Client: The target is a DUF3562 domain-containing protein from Nonomuraea: MAGEASEVFEKQARAQIRAELTSAYGADCTPEQVLEAIDRAWSRFDQVPVREFVPLLAARFAREELRRLMAGPPAPDSA

The starting nanobody is: ELQLVESGGGLVQAGGSLTVSCAASGSIAGLPWLGWSRQAPGKERELVAEIFGDDDISYADTVKGRFTISRDNAKNTLYLQMNSLKPEDTAMYYCAAVEENPRTGQLSLYWGQGTQVTVSG

This is the structural model for those sequences.
């Protein structure tokens, strides 16, 4: 019961975050890039036992991944 | 395992200022995320301020312009300066940190025990 409710909570939160990030970054990122960023960020929290804040933090980490994609890394050929 | 201990809370009059501190048991330099959250009675915990990576700072709209997050890596201490305090800022304030396992990329989340800030009007 509690595990099922937590899974439903995270599934709904993930879907909402996907919609929000797609809207915010859709001019610069594909829906697939947004989905992959969310999936990667969420998977990094697999070992966190208290799940209450995982959606909040995963969304922030996914947003940072998308920002880095748009900004690009510092170019190594600039030397 | 990183331990976090908040201090500096107390009773303050509306319009006043207060700085809360968070002492870490280890290095906070290079951590991917540091933050402050708060929880008022009967409400859900709210993220108030955060530092992403080295210097990517953001704030909740409810505190923007009034609160300032900062850190002193030499002292392994995170700060939240709170100005123009309102009764609705009354809450238990928790500092938090994320560590990355460099081998796996997995993240660990640590919270302190909290420090109470009470703003009387």
């Amino acid at each position: 019961m509690a595990g099922e409710a937590s899974e439903v909570f995270e599934k709904q939160a993930r879907a909402q975050i996907r919609a929000e990030l797609t809207s915010a970054y859709g001019a610069d990122c594909t829906p697939e890039q947004v989905l992959e960023a969310i999936d990667r960020a969420w998977s990094r929290f697999d070992q966190v036992p208290v799940r209450e804040f995982v959606p909040l933090l995963a969304a922030r980490f996914a947003r940072e991944e998308l920002r880095r994609l748009m900004a690009g890394p510092p170019a190594p050929d600039s030397a | 395992e990183l331990q976090l201990v908040e201090s500096g809370g107390g009773l303050v009059q509306a319009g006043g200022s207060l700085t809360v501190s968070c002492a870490a048991s280890g290095s906070i330099a290079g951590l991917p995320w540091l933050g402050w959250s708060r929880q008022a009675p009967g409400k859900e915990r709210e993220l108030v301020a955060e530092i992403f990576g080295d210097d990517d700072i953001s704030y909740a709209d409810t505190v923007k312009g009034r609160f300032t997050i900062s850190r002193d890596n030499a002292k392994n201490t995170l700060y939240l300066q709170m100005n123009s305090l309102k009764p609705e800022d009354t809450a238990m304030y928790y500092c938090a940190a994320v560590e990355e396992n460099p081998r796996t990329g997995q993240l660990s989340l640590y919270w302190g025990q909290g420090t109470q800030v009470t703003v009387s009007g």

Consultant: Every structure and binding change here is a computational prediction, not an observation.

Client: Can I order the binder with Glu50→Asp and Phe52→Ile without worrying about losing binding?

Consultant: No, predicted binding drops. Asp50 keeps the salt bridge to target Arg60 but no longer lies against it, and Ile52 loses touch with target Glu64. The smaller side chains probably cover this helix less well.

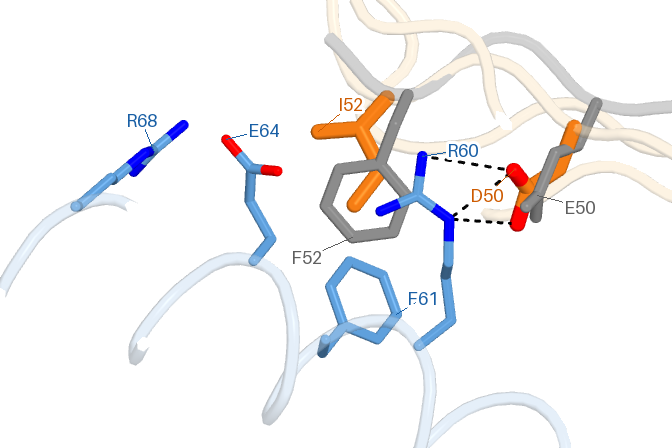
Phe52→Ile and Glu50→Asp, with old side chains gray, new ones orange, and target Arg60, Phe61, Glu64 and Arg68 blue. These views use one predicted model apiece and draw its polar contacts as dashes; the description keeps to bonds found in a majority of the models.

Client: Can Trp33→Tyr, Phe52→Ile and Leu107→Asn be regarded as beneficial?

Consultant: No, they are predicted to be highly detrimental, and no reliable binding arrangement emerges. The original residues all touch target Phe61, so smaller or more polar replacements may strip away its hydrophobic cover.

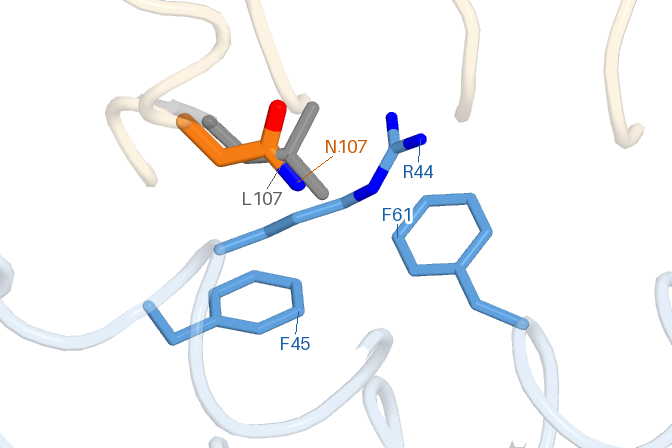
Leu107→Asn beside target Arg44, Phe45 and Phe61.

Client: Choose one label for Phe52→Tyr with Leu107→Thr: beneficial, detrimental, or neutral.

Consultant: Strongly detrimental, in the prediction. Binder Leu107 nestles against target Arg44, Phe45 and Phe61, a site that small, polar threonine may fill poorly. The variant cannot be placed with confidence, and Tyr52 could share the blame.

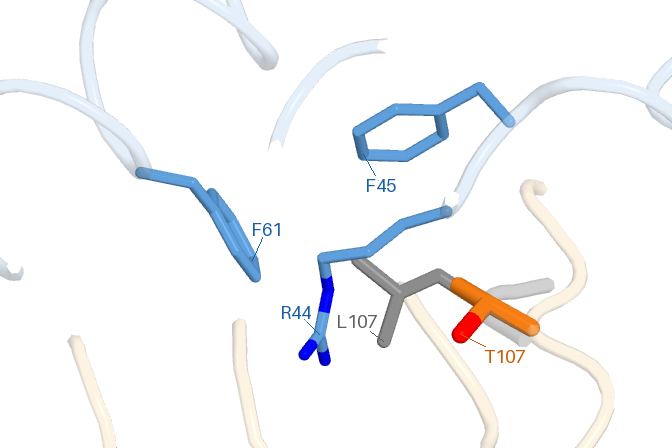
Leu107→Thr beside target Arg44, Phe45 and Phe61.

Client: Does Phe52→Met with Gln106→Arg favour binding or disfavour it?

Consultant: Neither, the prediction suggests. Met52 preserves phenylalanine's contacts. Arg106 gains a salt bridge to target Asp46 but gives up target Ser43 and Arg44, while binder Asp56 loses its bridge to target Arg67. These changes may cancel, and the starting sequence remains the best design so far.

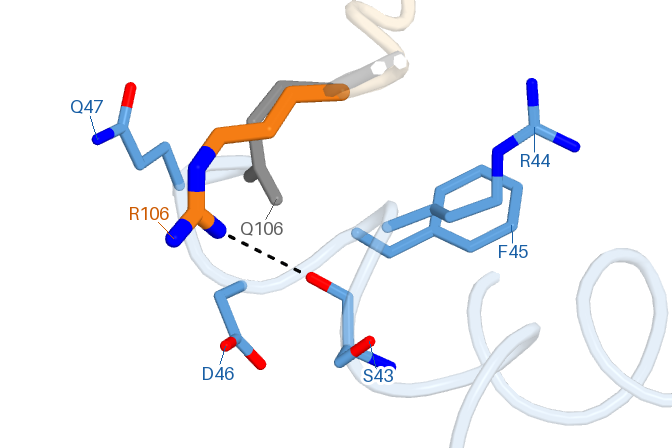
Gln106→Arg alongside target Ser43 through Gln47.

Client: For Asp56→Glu, Ser58→Tyr and Leu107→Phe, which way does binding move?

Consultant: Upward: predicted binding improves, and all three swaps enter the best design so far. Tyr58 rests against target Arg60, where serine had no lasting contact. Glu56 keeps the bridge to target Arg67. Phe107 retains leucine's neighbours and its backbone hydrogen bond with target Arg44, perhaps filling the site better, though no swap earns sole credit.

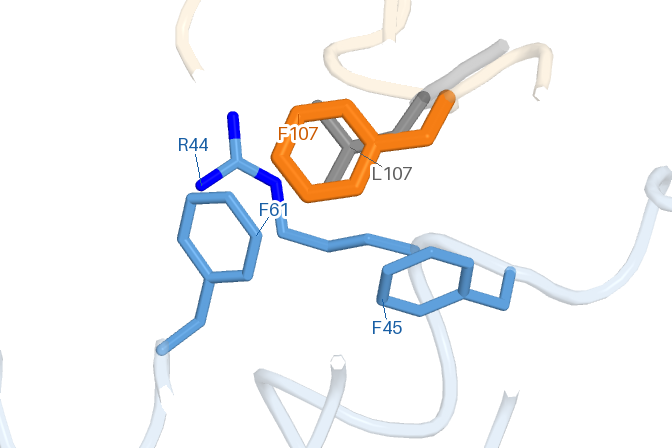
Leu107→Phe beside target Arg44, Phe45 and Phe61.

Client: Do Phe107→Leu, Ser108→Leu and Leu109→Lys strengthen the binder's hold?

Consultant: No, predicted binding gets much weaker, with no dependable pose. Leucine at 107 is tolerated in the starting design, and Ser108 only grazes the target. Suspicion therefore falls on Lys109, which puts a charge where leucine meets the target's hydrophobic Val48 and Leu57.

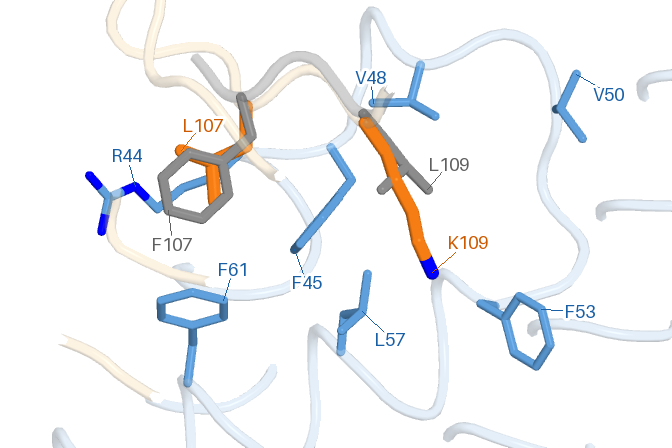
Phe107→Leu and Leu109→Lys overlaid on the earlier pose, near target Phe45, Val48, Leu57 and Phe61.

Client: Can I order Pro32→Tyr with Phe107→Trp without risking binding?

Consultant: No, binding is expected to fall sharply. Both positions keep their contacts, but despite gains in the framework, binder Glu56, Tyr58 and Glu100 lose target Arg67, Arg60 and Arg44, respectively. The extra bulk may alter how the binder sits.

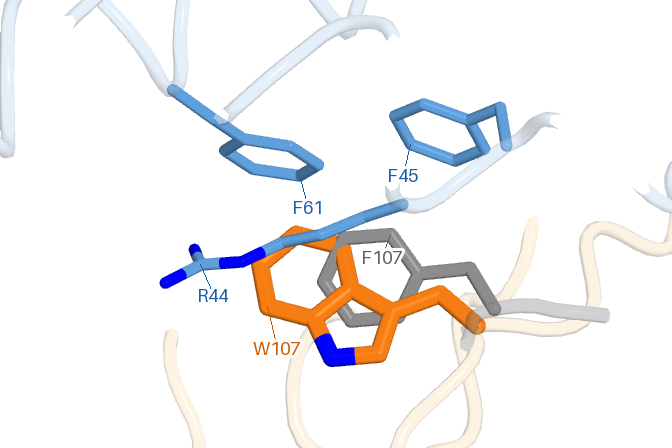
Phe107→Trp beside target Arg44, Phe45 and Phe61.

Client: Are Trp33→Ile, Glu50→Met and Gly105→Glu beneficial for engaging the target?

Consultant: No, they are modelled as severely detrimental. Ile33 still touches target Leu57, and Glu105 keeps the backbone hydrogen bond to target Arg44. Uncharged Met50 loses the salt bridge to target Arg60, which turns to binder Asp54 and Glu56. Binder Pro32 and Phe52 also leave target Phe61, suggesting disrupted packing.

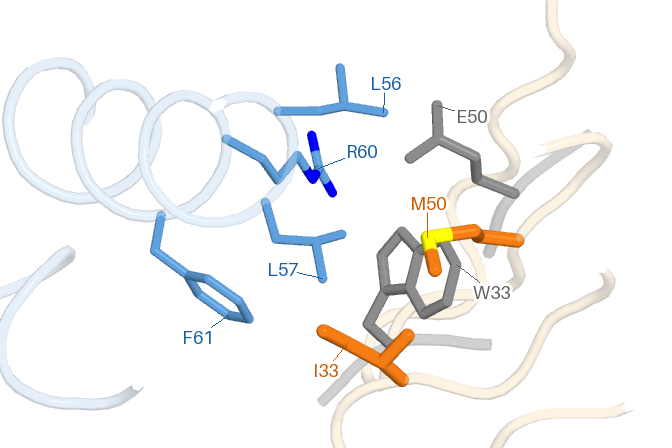
Trp33→Ile and Glu50→Met near target Leu56, Leu57, Arg60 and Phe61.

Client: Is Glu50→Asn with Leu109→Ser beneficial, detrimental, or neutral?

Consultant: Detrimental, by prediction. Asn50 forfeits the bridge to target Arg60, and Ser109 loses target Leu57 and merely brushes Val48 and its neighbours. The binder shifts, plausibly because a charged anchor and a hydrophobic one go together.

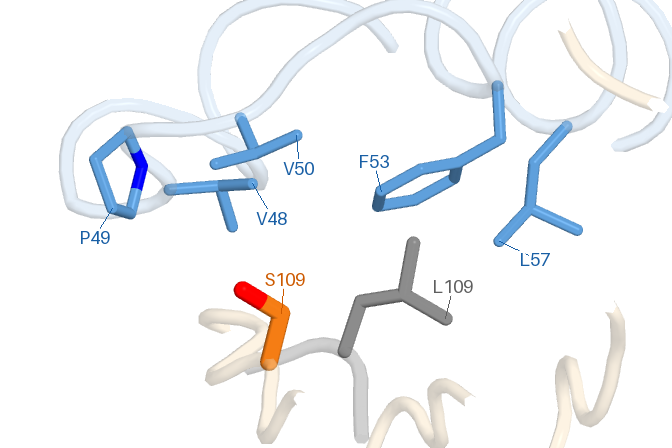
Leu109→Ser near target Val48, Pro49, Phe53 and Leu57.

Client: Does Pro32→Glu with Phe107→Tyr favour binding or disfavour it?

Consultant: Neither, it seems: predicted binding is about level, so neither swap is kept. Glu32 still touches target Phe61, and Tyr107 reproduces phenylalanine's contacts, suggesting that either ring fits. Binder Glu56 and Tyr58 switch partners to target Arg68 and Glu64.

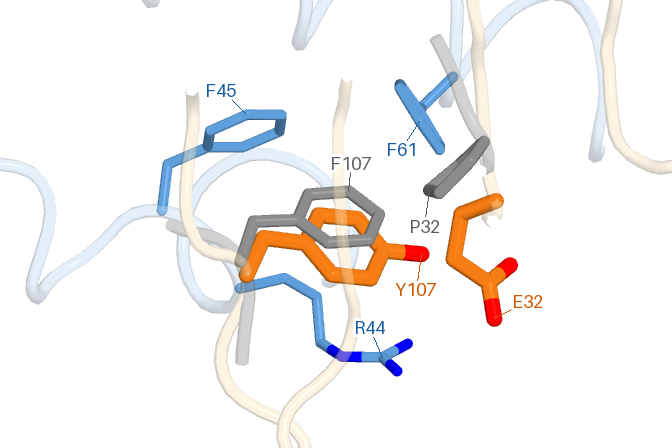
Phe107→Tyr and Pro32→Glu with target Arg44, Phe45 and Phe61.

Client: For Tyr58→Glu with Gln106→Tyr, indicate the direction of any change.

Consultant: No clear change is predicted, and the best design so far stands. Glu58 replaces packing against target Arg60 with salt bridges to it and Arg63, possibly an even trade. Tyr106 stays against target Arg44 and Gln47 but loses the hydrogen bond to the target's Ser43 backbone.

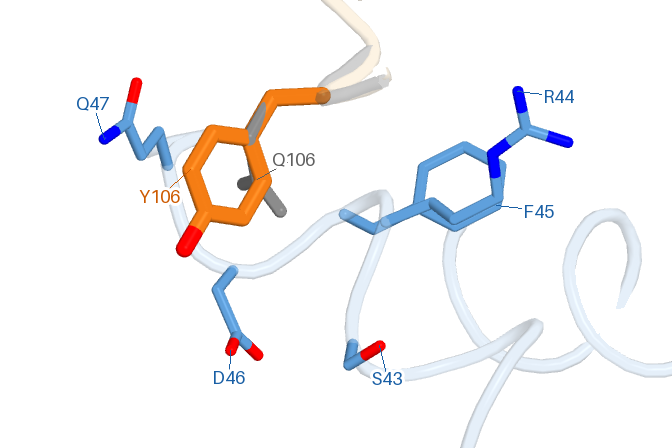
Gln106→Tyr alongside target Ser43 through Gln47.

Client: Do Glu50→Ile, Glu100→Asp and Phe107→Arg strengthen the hold on the target?

Consultant: No, computed binding is far weaker, with no trustworthy pose to inspect. Isoleucine cannot form the salt bridge to target Arg60, aspartate has less reach toward target Arg44, and arginine brings charge beside target Phe45 and Phe61. Any of these could contribute.

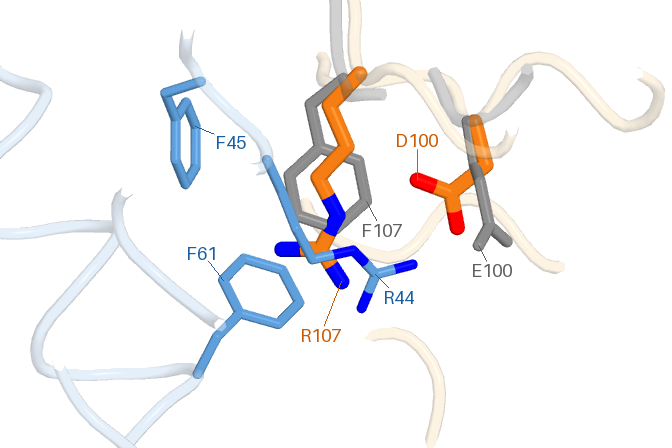
Phe107→Arg and Glu100→Asp overlaid on the earlier pose, with target Arg44, Phe45 and Phe61.

Client: Can I order Phe52→Tyr with Glu100→Trp and expect to keep binding?

Consultant: No, predicted binding declines. Tyr52 keeps phenylalanine's contacts with target Arg60, Phe61 and Glu64. Trp100 loses the salt bridge to target Arg44 and finds no stable partner, and binder Gly105 also releases that arginine. Position 100 looks the likelier cause.

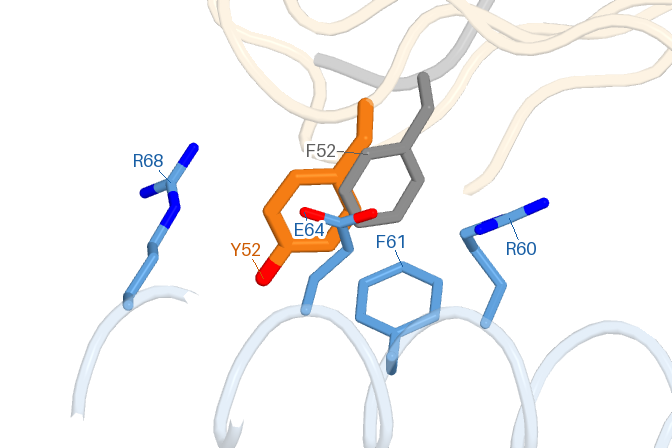
Phe52→Tyr near target Arg60, Phe61, Glu64 and Arg68.

Client: Can Glu56→Asn, Gln106→Arg and Leu109→Phe be regarded as beneficial?

Consultant: No, the set is predicted to be detrimental. Arg106 pairs with target Asp46, and Phe109 retains target Val48 and Leu57. Neutral Asn56, however, loses the bridge to target Arg67 with nothing in return, which may explain the decline.

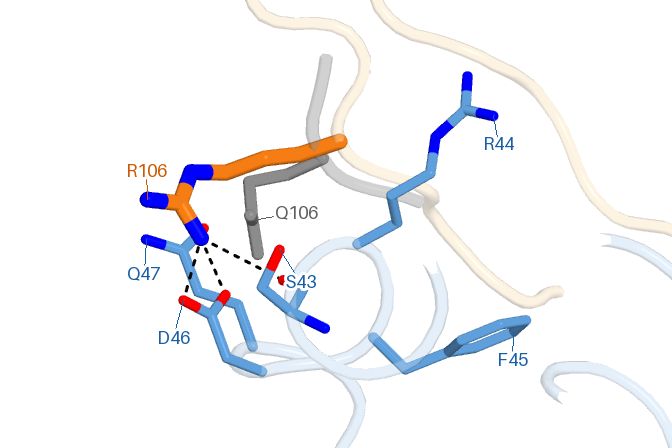
Gln106→Arg alongside target Ser43 through Gln47.

Client: Which label fits Glu56→Asp with Gln106→Arg: beneficial, detrimental, or neutral?

Consultant: Detrimental, as modelled. Arg106 again pairs with target Asp46, but Asp56 loses target Arg67 while staying near the target's like-charged Glu64. Aspartate does make that bridge in the starting design, so longer glutamate may simply reach more reliably.

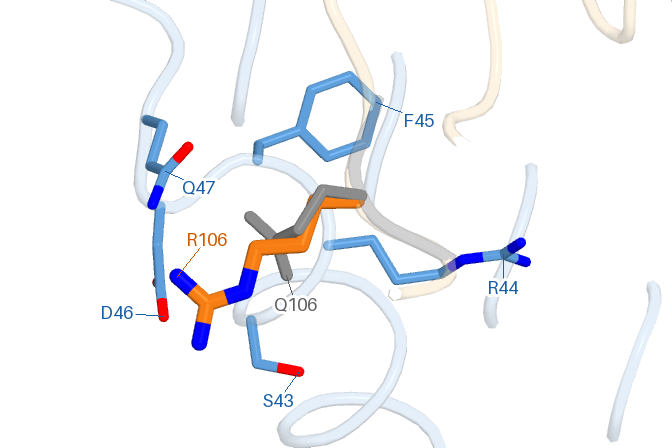
Gln106→Arg near target Ser43, Arg44, Asp46 and Gln47.

Client: Does Val98→Leu with Gln106→Arg favour binding or disfavour it?

Consultant: It favours predicted binding, and both swaps join the best design so far. Val98 only skims target Leu57, whereas longer Leu98 reaches target Phe45 and Phe61. Arg106 bridges to target Asp46, as it does in earlier trials without a gain, so leucine's added packing is the likelier reason.

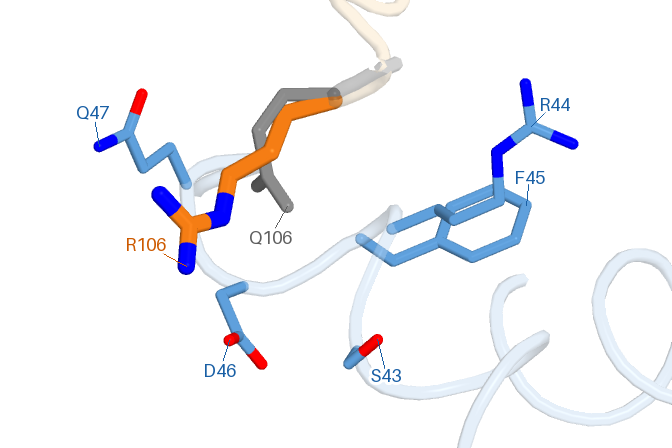
Gln106→Arg alongside target Ser43 through Gln47.

Client: For Arg106→Lys with Leu109→Tyr, which way does binding move?

Consultant: Upward: computed binding improves, and both swaps carry forward. Lys106 keeps the bridge to target Asp46 while recovering the hydrogen bond to target Ser43 and contact with Arg44. Tyr109 extends from target Val48 to Val50, and binder Trp111 moves from target Phe53 to Val50. Either swap, or both, may improve the fit along this loop.

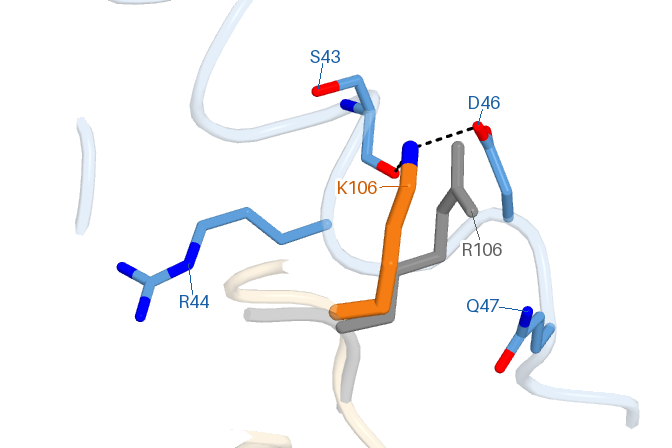
Arg106→Lys near target Ser43, Arg44, Asp46 and Gln47.

Client: Do Tyr58→Asn and Tyr109→Leu strengthen the binder's hold?

Consultant: No, predicted binding weakens, so both tyrosines stay. Asn58 scarcely reaches target Arg60. Leu109 exchanges target Val50 for Leu57, and binder Trp111 returns to target Phe53. The broad rings probably cover these surfaces better.

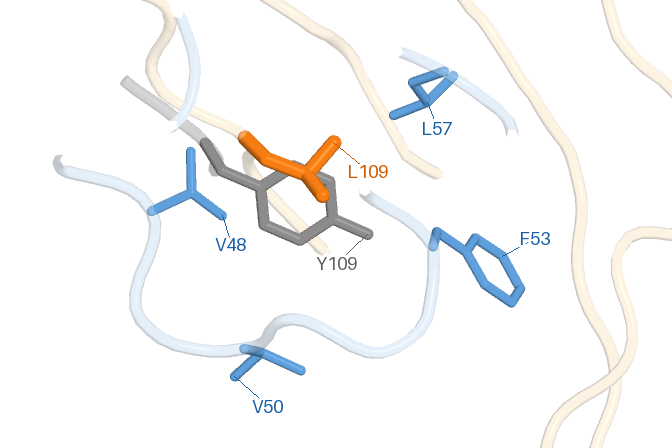
Tyr109→Leu near target Val48, Val50, Phe53 and Leu57.

Client: Which design is best overall?

Consultant: The one carrying Asp56→Glu, Ser58→Tyr, Val98→Leu, Gln106→Lys, Leu107→Phe and Leu109→Tyr, numbered sequentially rather than by an antibody scheme. Its interface is confidently modelled, and it is predicted to bind far better than the start: ELQLVESGGGLVQAGGSLTVSCAASGSIAGLPWLGWSRQAPGKERELVAEIFGDDEIYYADTVKGRFTISRDNAKNTLYLQMNSLKPEDTAMYYCAALEENPRTGKFSYYWGQGTQVTVSG

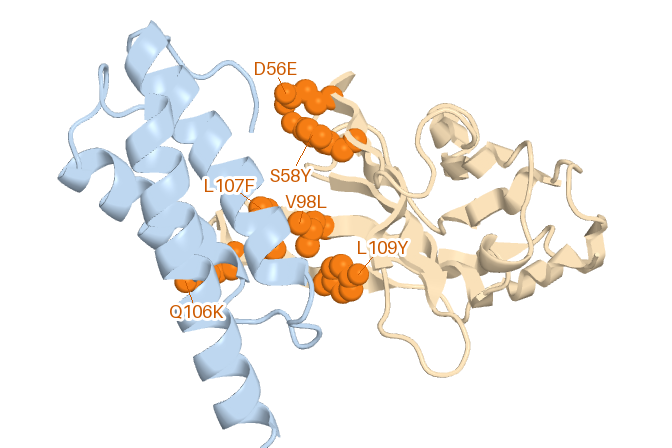
The final complex, with the target pale blue, the binder pale orange and side chains that differ from the start as orange spheres.

Client: What does this target want from a binder?

Consultant: The predictions favour hydrophobic cover for target Phe45 and Phe61, supplied by binder Leu98 and Phe107, with Pro32, Trp33 and Phe52 extending the patch. Tyrosine also appears tolerated at 107. Around that core, they favour binder Glu50, Glu56 and Glu100 facing target Arg60, Arg67 and Arg44, and binder Lys106 facing target Asp46. Binder Tyr58 adds cover for target Arg60, and binder Tyr109 for target Val48 and Val50.

In the binder, they argue against small polar, charged or oversized residues at 107, lysine or serine at 109, shrinking Trp33, and shortening or neutralising those glutamates. Every trial combines swaps, so each single-position preference remains an inference.